Scientist: The target is a putative cupredoxin-like copper-binding protein from Allobranchiibius, possibly one domain of it: MTFTPGTYTFDVKNGGSATHALKIVGPGVDKSTSDIAAGKSATLTVTLKAGTYDVNCPVANHKMLGMDVKIKVA

The starting nanobody, numbered sequentially along its chain: QVQLQESGGGLVQPGGSLRLSCAASGRIGSLDDYSWFRQAPGKEREFVAVAFPFDFFTFYADSVQGRFTVSRDDAKNTVYLQMNSLKPEDTAVYYCAIDEDPDDGDDAEYWGQGTQVTVSA

Co-folded model of the target and the binder:
């Protein structure tokens, strides 16, 4: 999944049954939503630069369970 | 190798709804990201939505927040985009995409041929 550099506001929806949060880490960004209950949403505004960003869930062991993906900005 | 087939596009009036489908063939991967992009004439392709595995997260571009819903059916290798409250600025060719190797960052992506959505009075 490839983005262009810029400022983005993402609407993050938790479609699952557990509490989640979304954390984005990469060039110039280390941001996370607060905890998002099942069926609820939060927004996250980030400025993305060229590079690779790690997107994961920091709640409990969810990152270790595979809630950890990468996005590329070119 | 993966092939993607979009369907469900068409002409609709402002305030209307459409549901796009994207069927993937030849792939099995519970960790793949399914995403939607769109490209209006004379503009760069822009991100619309992504469905991560495990019903974990969906992301939406701000311009479609609250109006569009992405979902996936891994048993059918299909992703959907429900588009409600459509506006003329949503007019574009909508593309489905899969990132086959999300851990590499430089891997090949697969894209469908696109389906036209036209929103006009």
């Amino acid at each position: 999944m490839t983005f262009t550099p810029g400022t983005y506001t993402f609407d993050v929806k938790n479609g699952g049954s557990a509490t989640h949060a979304l954390k984005i880490v990469g060039p110039g960004v280390d941001k996370s939503t607060s905890d998002i209950a099942a069926g609820k949403s939060a927004t996250l505004t980030v400025t993305l630069k060229a590079g690779t960003y790690d997107v994961n869930c920091p709640v409990a062991n969810h990152k270790m369970l595979g809630m950890d993906v990468k996005i590329k900005v070119a | 190798q993966v092939q993607l087939q979009e369907s469900g596009g068409g002409l609709v009036q402002p305030g209307g709804s459409l549901r796009l489908s994207c069927a993937a063939s030849g792939r099995i991967g519970s960790l793949d990201d399914y995403s939607w992009f769109r490209q209006a004439p004379g503009k760069e392709r822009e991100f619309v939505a992504v469905a991560f595995p495990f019903d974990f997260f969906t992301f939406y571009a701000d311009s479609v927040q609250g109006r569009f819903t992405v979902s996936r059916d891994d048993a059918k290798n299909t992703v959907y985009l429900q588009m409600n409250s459509l506006k003329p600025e949503d007019t574009a060719v909508y593309y489905c995409a899969i990132d086959e190797d999300p851990d590499d960052g430089d891997d090949a992506e697969y894209w469908g041929q696109g389906t036209q959505v036209t929103v006009s009075a």

Colleague: All structures and binding outcomes here are computed, not measured.

Scientist: The first candidate is aspartate 106 to lysine in CDR3, with no reliable starting pose to show contacts. If we swap it in, does predicted binding change?

Colleague: Not really. The pose remains uncertain, so the starting design stays the running best.

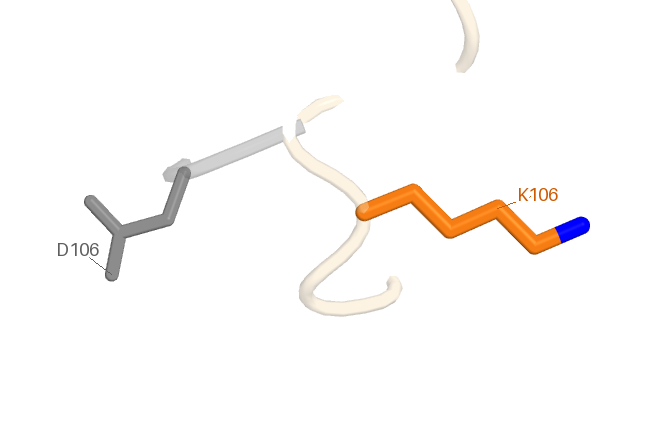
Aspartate 106 to lysine, with no target residue near enough to draw; close-ups show the old side chain gray, the new orange and target residues blue. The close-ups each come from a single predicted structure, whose polar contacts are dashed; the text counts only contacts that most of the models share.

Scientist: Is binding predicted to be better with phenylalanine 52 to arginine, in CDR2? The old contacts are again unknown.

Colleague: No, worse. Neither version docks convincingly, so contacts can't explain why.

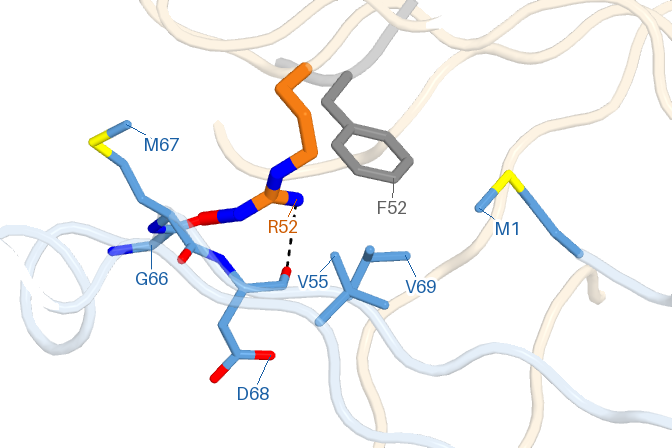
Phenylalanine 52 to arginine, with target Met67, Asp68 and Val69.

Scientist: Is phenylalanine 54 to glycine, in the same unplaced loop, something I'd regret ordering?

Colleague: Not really; predicted binding is about unchanged, and Phe54 stays. With both poses uncertain, this says little about the ring's value.

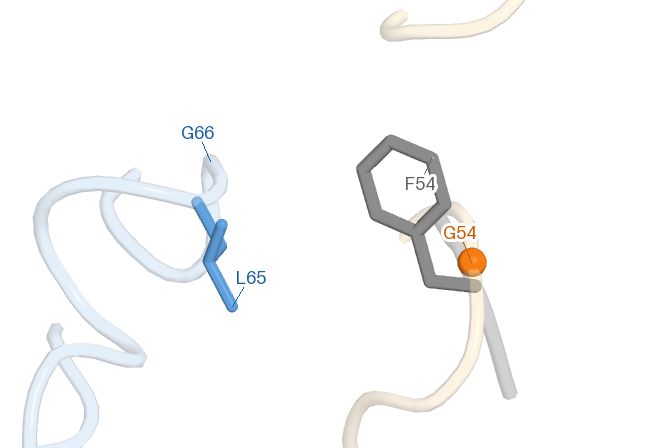
Phenylalanine 54 to glycine, with target Leu65 and Gly66.

Scientist: Does phenylalanine 57 to leucine, also in CDR2 and without known contacts, cost us anything?

Colleague: No, it brings a large predicted gain and becomes the running best. The nanobody now docks convincingly, with Leu57 against target Asn14, His20 and Met67. Leucine probably fits a space that suits the larger, rigid ring poorly.

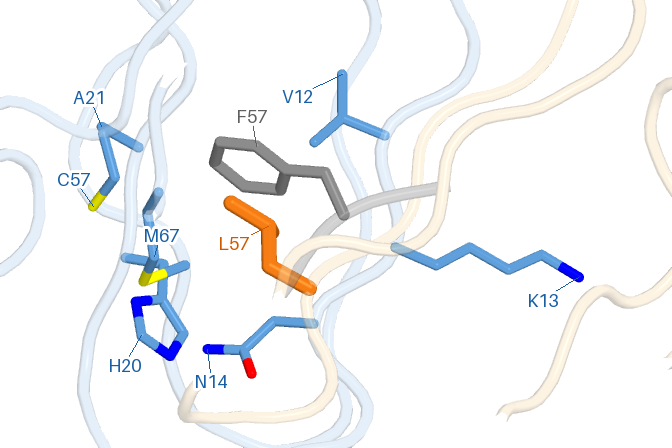
Phenylalanine 57 to leucine, with target Asn14, His20 and Met67.

Scientist: Our Asp101, in CDR3, has no lasting target contact. If we swap in aspartate 101 to phenylalanine, is the hold any different?

Colleague: Yes, it is predicted to hold on better, and this is the new running best. The ring rests on target Met64, Gly66 and Asp68. It likely adds nonpolar contact while removing a negative charge near that aspartate.

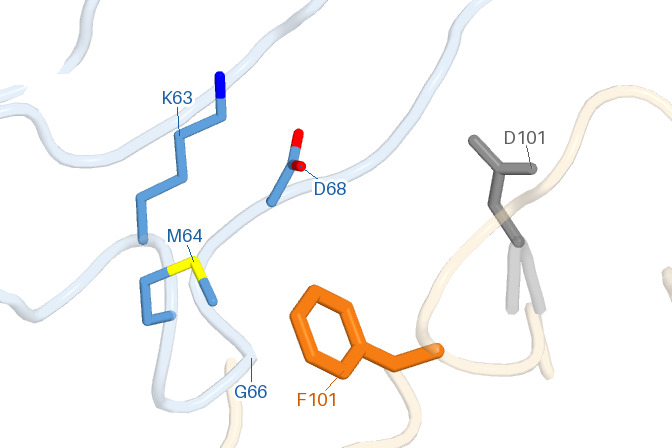
Aspartate 101 to phenylalanine, with target Lys63, Met64, Gly66 and Asp68.

Scientist: Our Leu57 touches target Asn14, His20 and Met67. Does the nanobody bind better with leucine 57 to glutamate?

Colleague: No, predicted binding is far worse, and the pose becomes uncertain. Burying a charge where leucine fitted is probably costly.

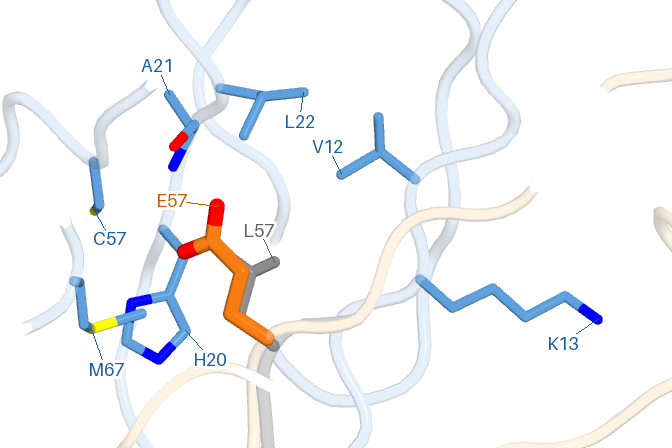
Leucine 57 to glutamate, with target His20, Leu22 and Met67.

Scientist: Our Asp55, in CDR2, touches target Gly16 and hydrogen-bonds to His20 and the backbone of Ser17 and Ala18. Would I regret aspartate 55 to tyrosine?

Colleague: Probably; predicted binding gets far worse, with no dependable pose. A bulky ring seems unable to replace a compact carboxylate that accepts several hydrogen bonds from one target loop.

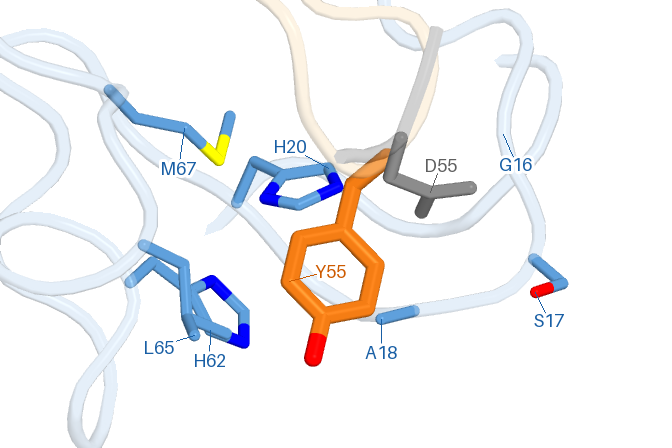
Aspartate 55 to tyrosine, with target Ser17, Ala18 and His20.

Scientist: In CDR1, our Asp33 lies against target Val69. Does aspartate 33 to tryptophan cost us anything?

Colleague: Yes, the predicted loss is large. Tryptophan touches target Met1 as well as Val69, but despite some gains elsewhere, our Leu31 loses target Leu65 and our Phe37 loses target Phe3. The bulk may shift the whole nanobody.

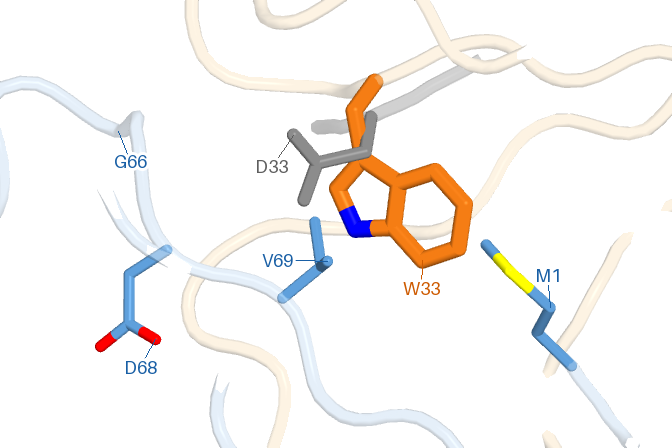
Aspartate 33 to tryptophan, with target Met1 and Val69.

Scientist: That Leu31, in CDR1, sits on target Leu65 and Gly66. If we swap in leucine 31 to asparagine, does the hold change?

Colleague: Yes, it is predicted to weaken. Asparagine only grazes those residues, and a shorter, polar side chain is presumably a poor partner for the target's leucine.

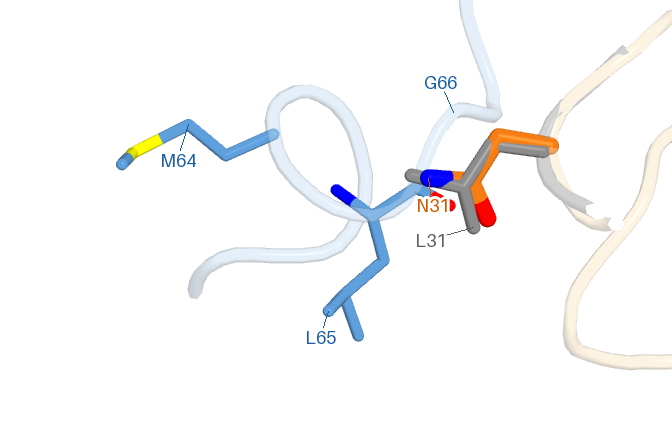
Leucine 31 to asparagine, with target Leu65 and Gly66.

Scientist: Our Phe56, in CDR2, touches target Gly15 and makes backbone hydrogen bonds with Gly15 and Gly16. Is binding better with phenylalanine 56 to glutamine?

Colleague: Yes, it is predicted to be better, and this becomes the running best. Glutamine keeps the same contacts, so they don't explain the gain. Perhaps a flexible, polar side chain suits a position that binds mainly through its backbone.

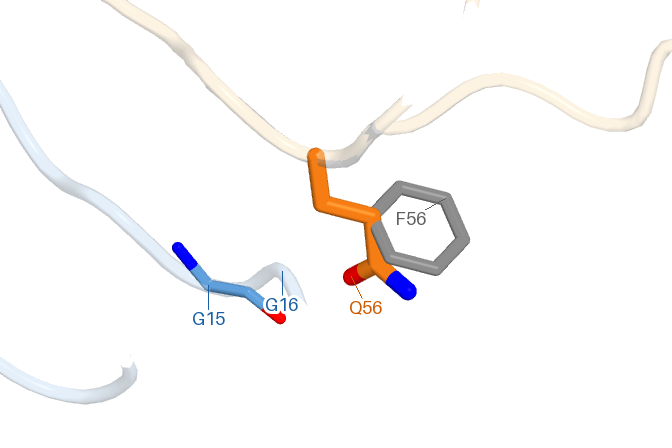
Phenylalanine 56 to glutamine, with target Gly15 and Gly16.

Scientist: Our Phe52 now covers target Leu22, Met67, Asp68 and Val69. Would I regret phenylalanine 52 to isoleucine?

Colleague: Probably; predicted binding gets worse. Isoleucine keeps the three hydrophobic partners but misses Asp68, and our Phe54 loses target His20. Being nonpolar seems insufficient without the ring's breadth.

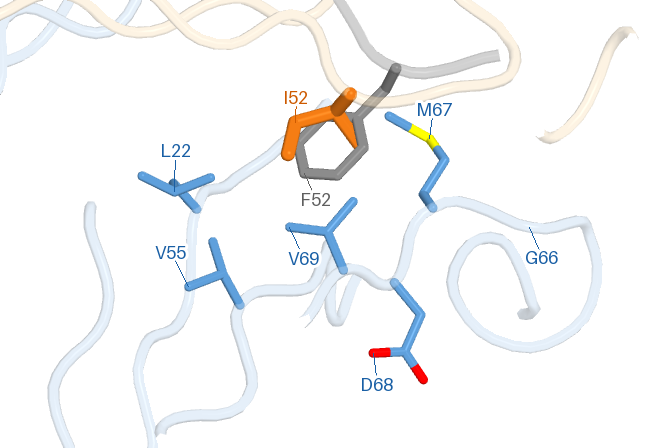
Phenylalanine 52 to isoleucine, with target Leu22, Met67, Asp68 and Val69.

Scientist: Our Thr58, in CDR2, hydrogen-bonds to the backbone of target Lys13 through both its backbone and side chain. Does threonine 58 to serine cost us anything?

Colleague: No, predicted binding holds, though we keep threonine. Serine retains only the backbone pairing, which suggests that the side-chain bond matters little.

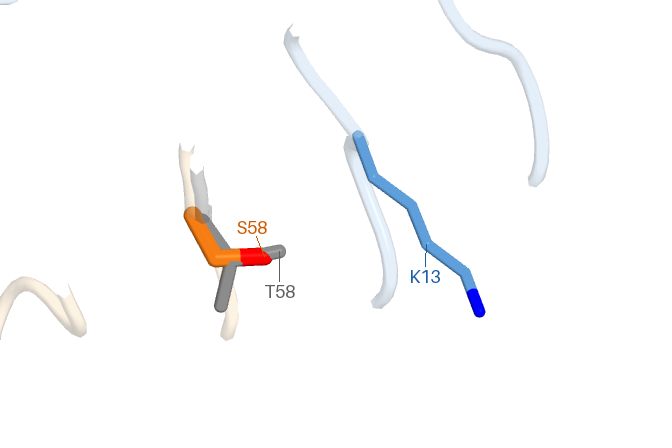
Threonine 58 to serine, with target Lys13.

Scientist: Back to our Leu57, against target Asn14, His20 and Met67. If we swap in leucine 57 to alanine, is the hold different?

Colleague: Yes, the predicted hold is far weaker. Alanine reaches only Met67, and our Gln56 loses its backbone bond to target Gly16. With phenylalanine and glutamate also faring poorly, this site appears to need a medium-sized hydrophobic side chain.

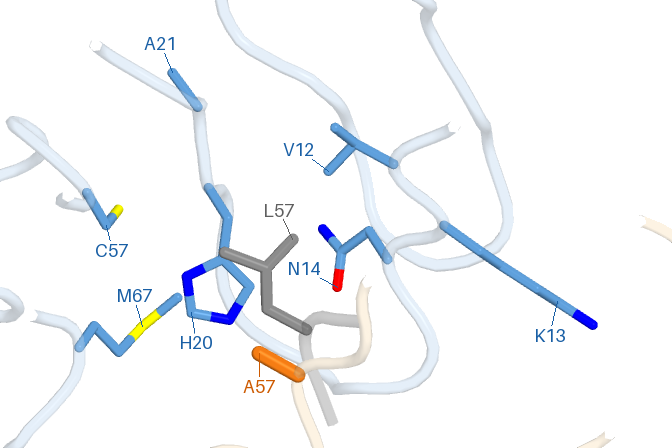
Leucine 57 to alanine, with target Asn14, His20 and Met67.

Scientist: Is binding better with phenylalanine 52 to histidine, putting a different ring over target Leu22, Met67, Asp68 and Val69?

Colleague: No, it is predicted to be far worse. Histidine hydrogen-bonds to the backbone of target Gly66, but of those four it keeps only Met67. One polar bond apparently can't repay the lost hydrophobic coverage.

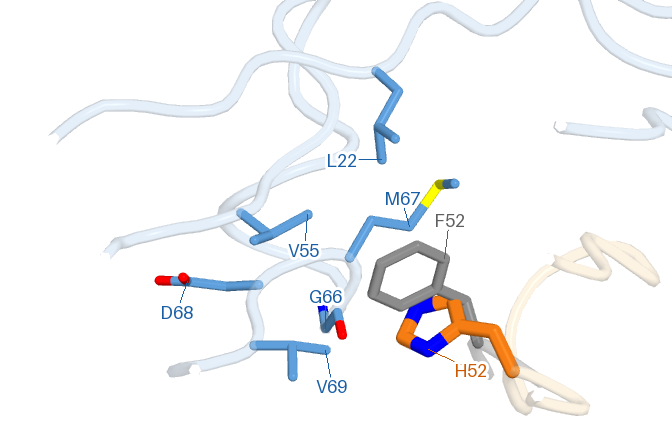
Phenylalanine 52 to histidine, with target Leu22, Gly66, Met67 and Val69.

Scientist: Our Ser35, in CDR1, just brushes target Met1. Would I regret serine 35 to leucine?

Colleague: Not really; predicted binding is about the same, so serine stays. Leucine settles against Met1 and our Asp107 gains a salt bridge to target Lys72, but our Val50 loses Met1. The gains and loss may cancel.

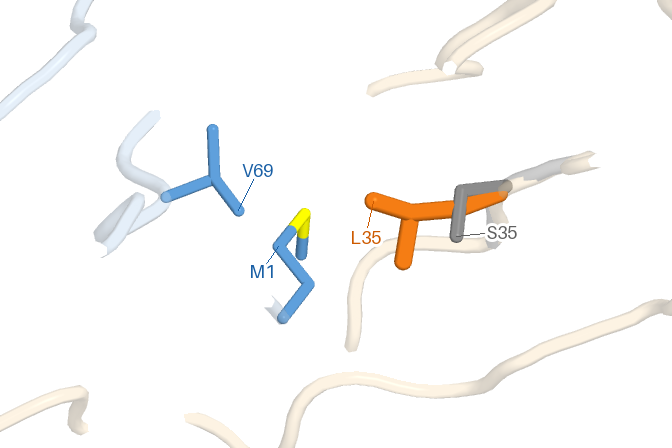
Serine 35 to leucine, with target Met1 and Val69.

Scientist: Does aspartate 33 to lysine, where our side chain meets target Val69, cost us anything?

Colleague: No, predicted binding holds without improving, so Asp33 stays. Lysine keeps Val69, touches target Asp68 and hydrogen-bonds to its backbone, while our Leu57 loses target Asn14. This position seems to accept either charge more readily than tryptophan's bulk.

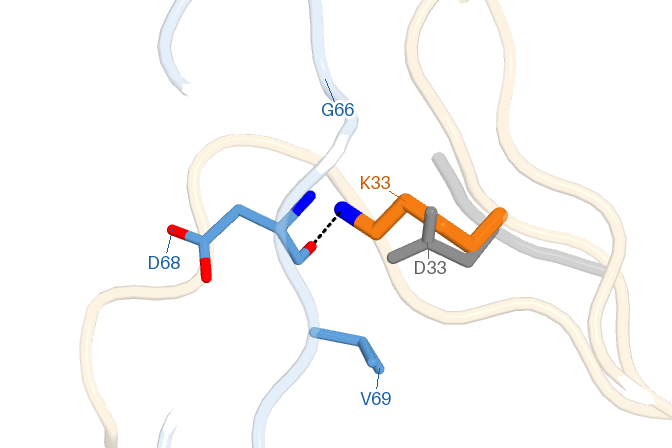
Aspartate 33 to lysine, with target Asp68 and Val69.

Scientist: If we swap in phenylalanine 52 to valine, replacing the ring on target Leu22, Met67, Asp68 and Val69, does the hold change?

Colleague: Yes, the predicted loss is large. Valine touches only Met67 and Val69. It is smaller than isoleucine and loses more, which suggests that this patch needs filling as well as nonpolar chemistry.

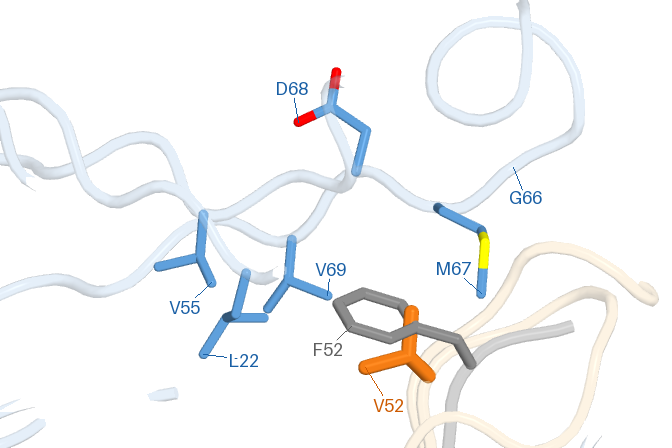
Phenylalanine 52 to valine, with target Leu22, Met67 and Val69.

Scientist: Our Asp55 hydrogen-bonds to target Ser17, Ala18 and His20. Is binding better with aspartate 55 to serine?

Colleague: No, far worse in the prediction. Serine touches target His20 and Met67 but makes none of those bonds, and our Phe54 loses target His20 and His62. Since small serine and large tyrosine both lose, the carboxylate's bonding is probably what counts.

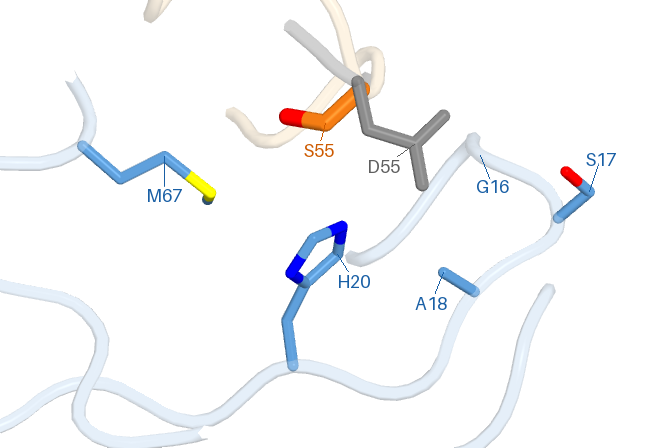
Aspartate 55 to serine, with target Ser17, Ala18 and His20.

Scientist: Our Gln56 pairs its backbone with target Gly15 and Gly16. Would I regret glutamine 56 to tryptophan?

Colleague: Probably; predicted binding gets far worse. The local contacts survive, and although our Tyr60 stops leaning on target Asp11, the contacts hardly explain so large a drop. Phenylalanine also trails glutamine, so aromatic bulk seems unwelcome here.

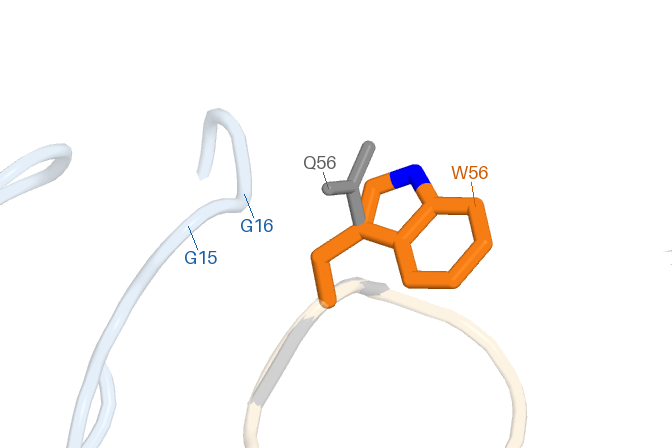
Glutamine 56 to tryptophan, with target Gly15 and Gly16.

Scientist: Which candidate is best overall?

Colleague: The one carrying phenylalanine 57 to leucine, aspartate 101 to phenylalanine and phenylalanine 56 to glutamine. It has a well-defined modelled interface and is predicted to bind far better than the start.

Its sequence is: QVQLQESGGGLVQPGGSLRLSCAASGRIGSLDDYSWFRQAPGKEREFVAVAFPFDQLTFYADSVQGRFTVSRDDAKNTVYLQMNSLKPEDTAVYYCAIDEFPDDGDDAEYWGQGTQVTVSA

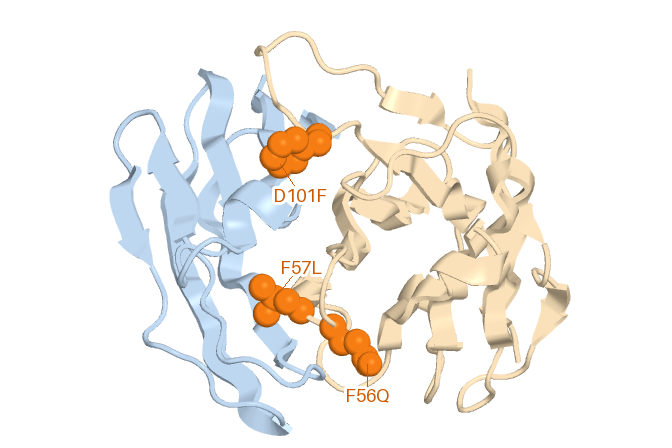
The final complex, target pale blue and binder pale orange, with side chains that differ from the start as orange spheres.

Scientist: What does this target want from a binder?

Colleague: The predictions favor an interface centered on the binder's CDR2. That means phenylalanine at 52 over target Leu22, Met67 and Val69, aspartate at 55 bonding to target Ser17, Ala18 and His20, and leucine at 57 against target Asn14, His20 and Met67. Binder positions 56 and 58 bond mainly through their backbones, with glutamine preferred at 56 and threonine or serine acceptable at 58.

Around that core, they favor the binder's Leu31 on target Leu65 and its Phe101 on target Met64, Gly66 and Asp68. The binder's Phe47, Phe54 and Phe59 add modelled packing, though no candidate tests them in a reliable pose.

They argue against smaller or polar side chains at 52, replacing the carboxylate at 55, charge or the wrong size at 57, asparagine at 31, and tryptophan at 33 or 56. New contacts alone, as at 33 and 35, bring no predicted gain when others are lost.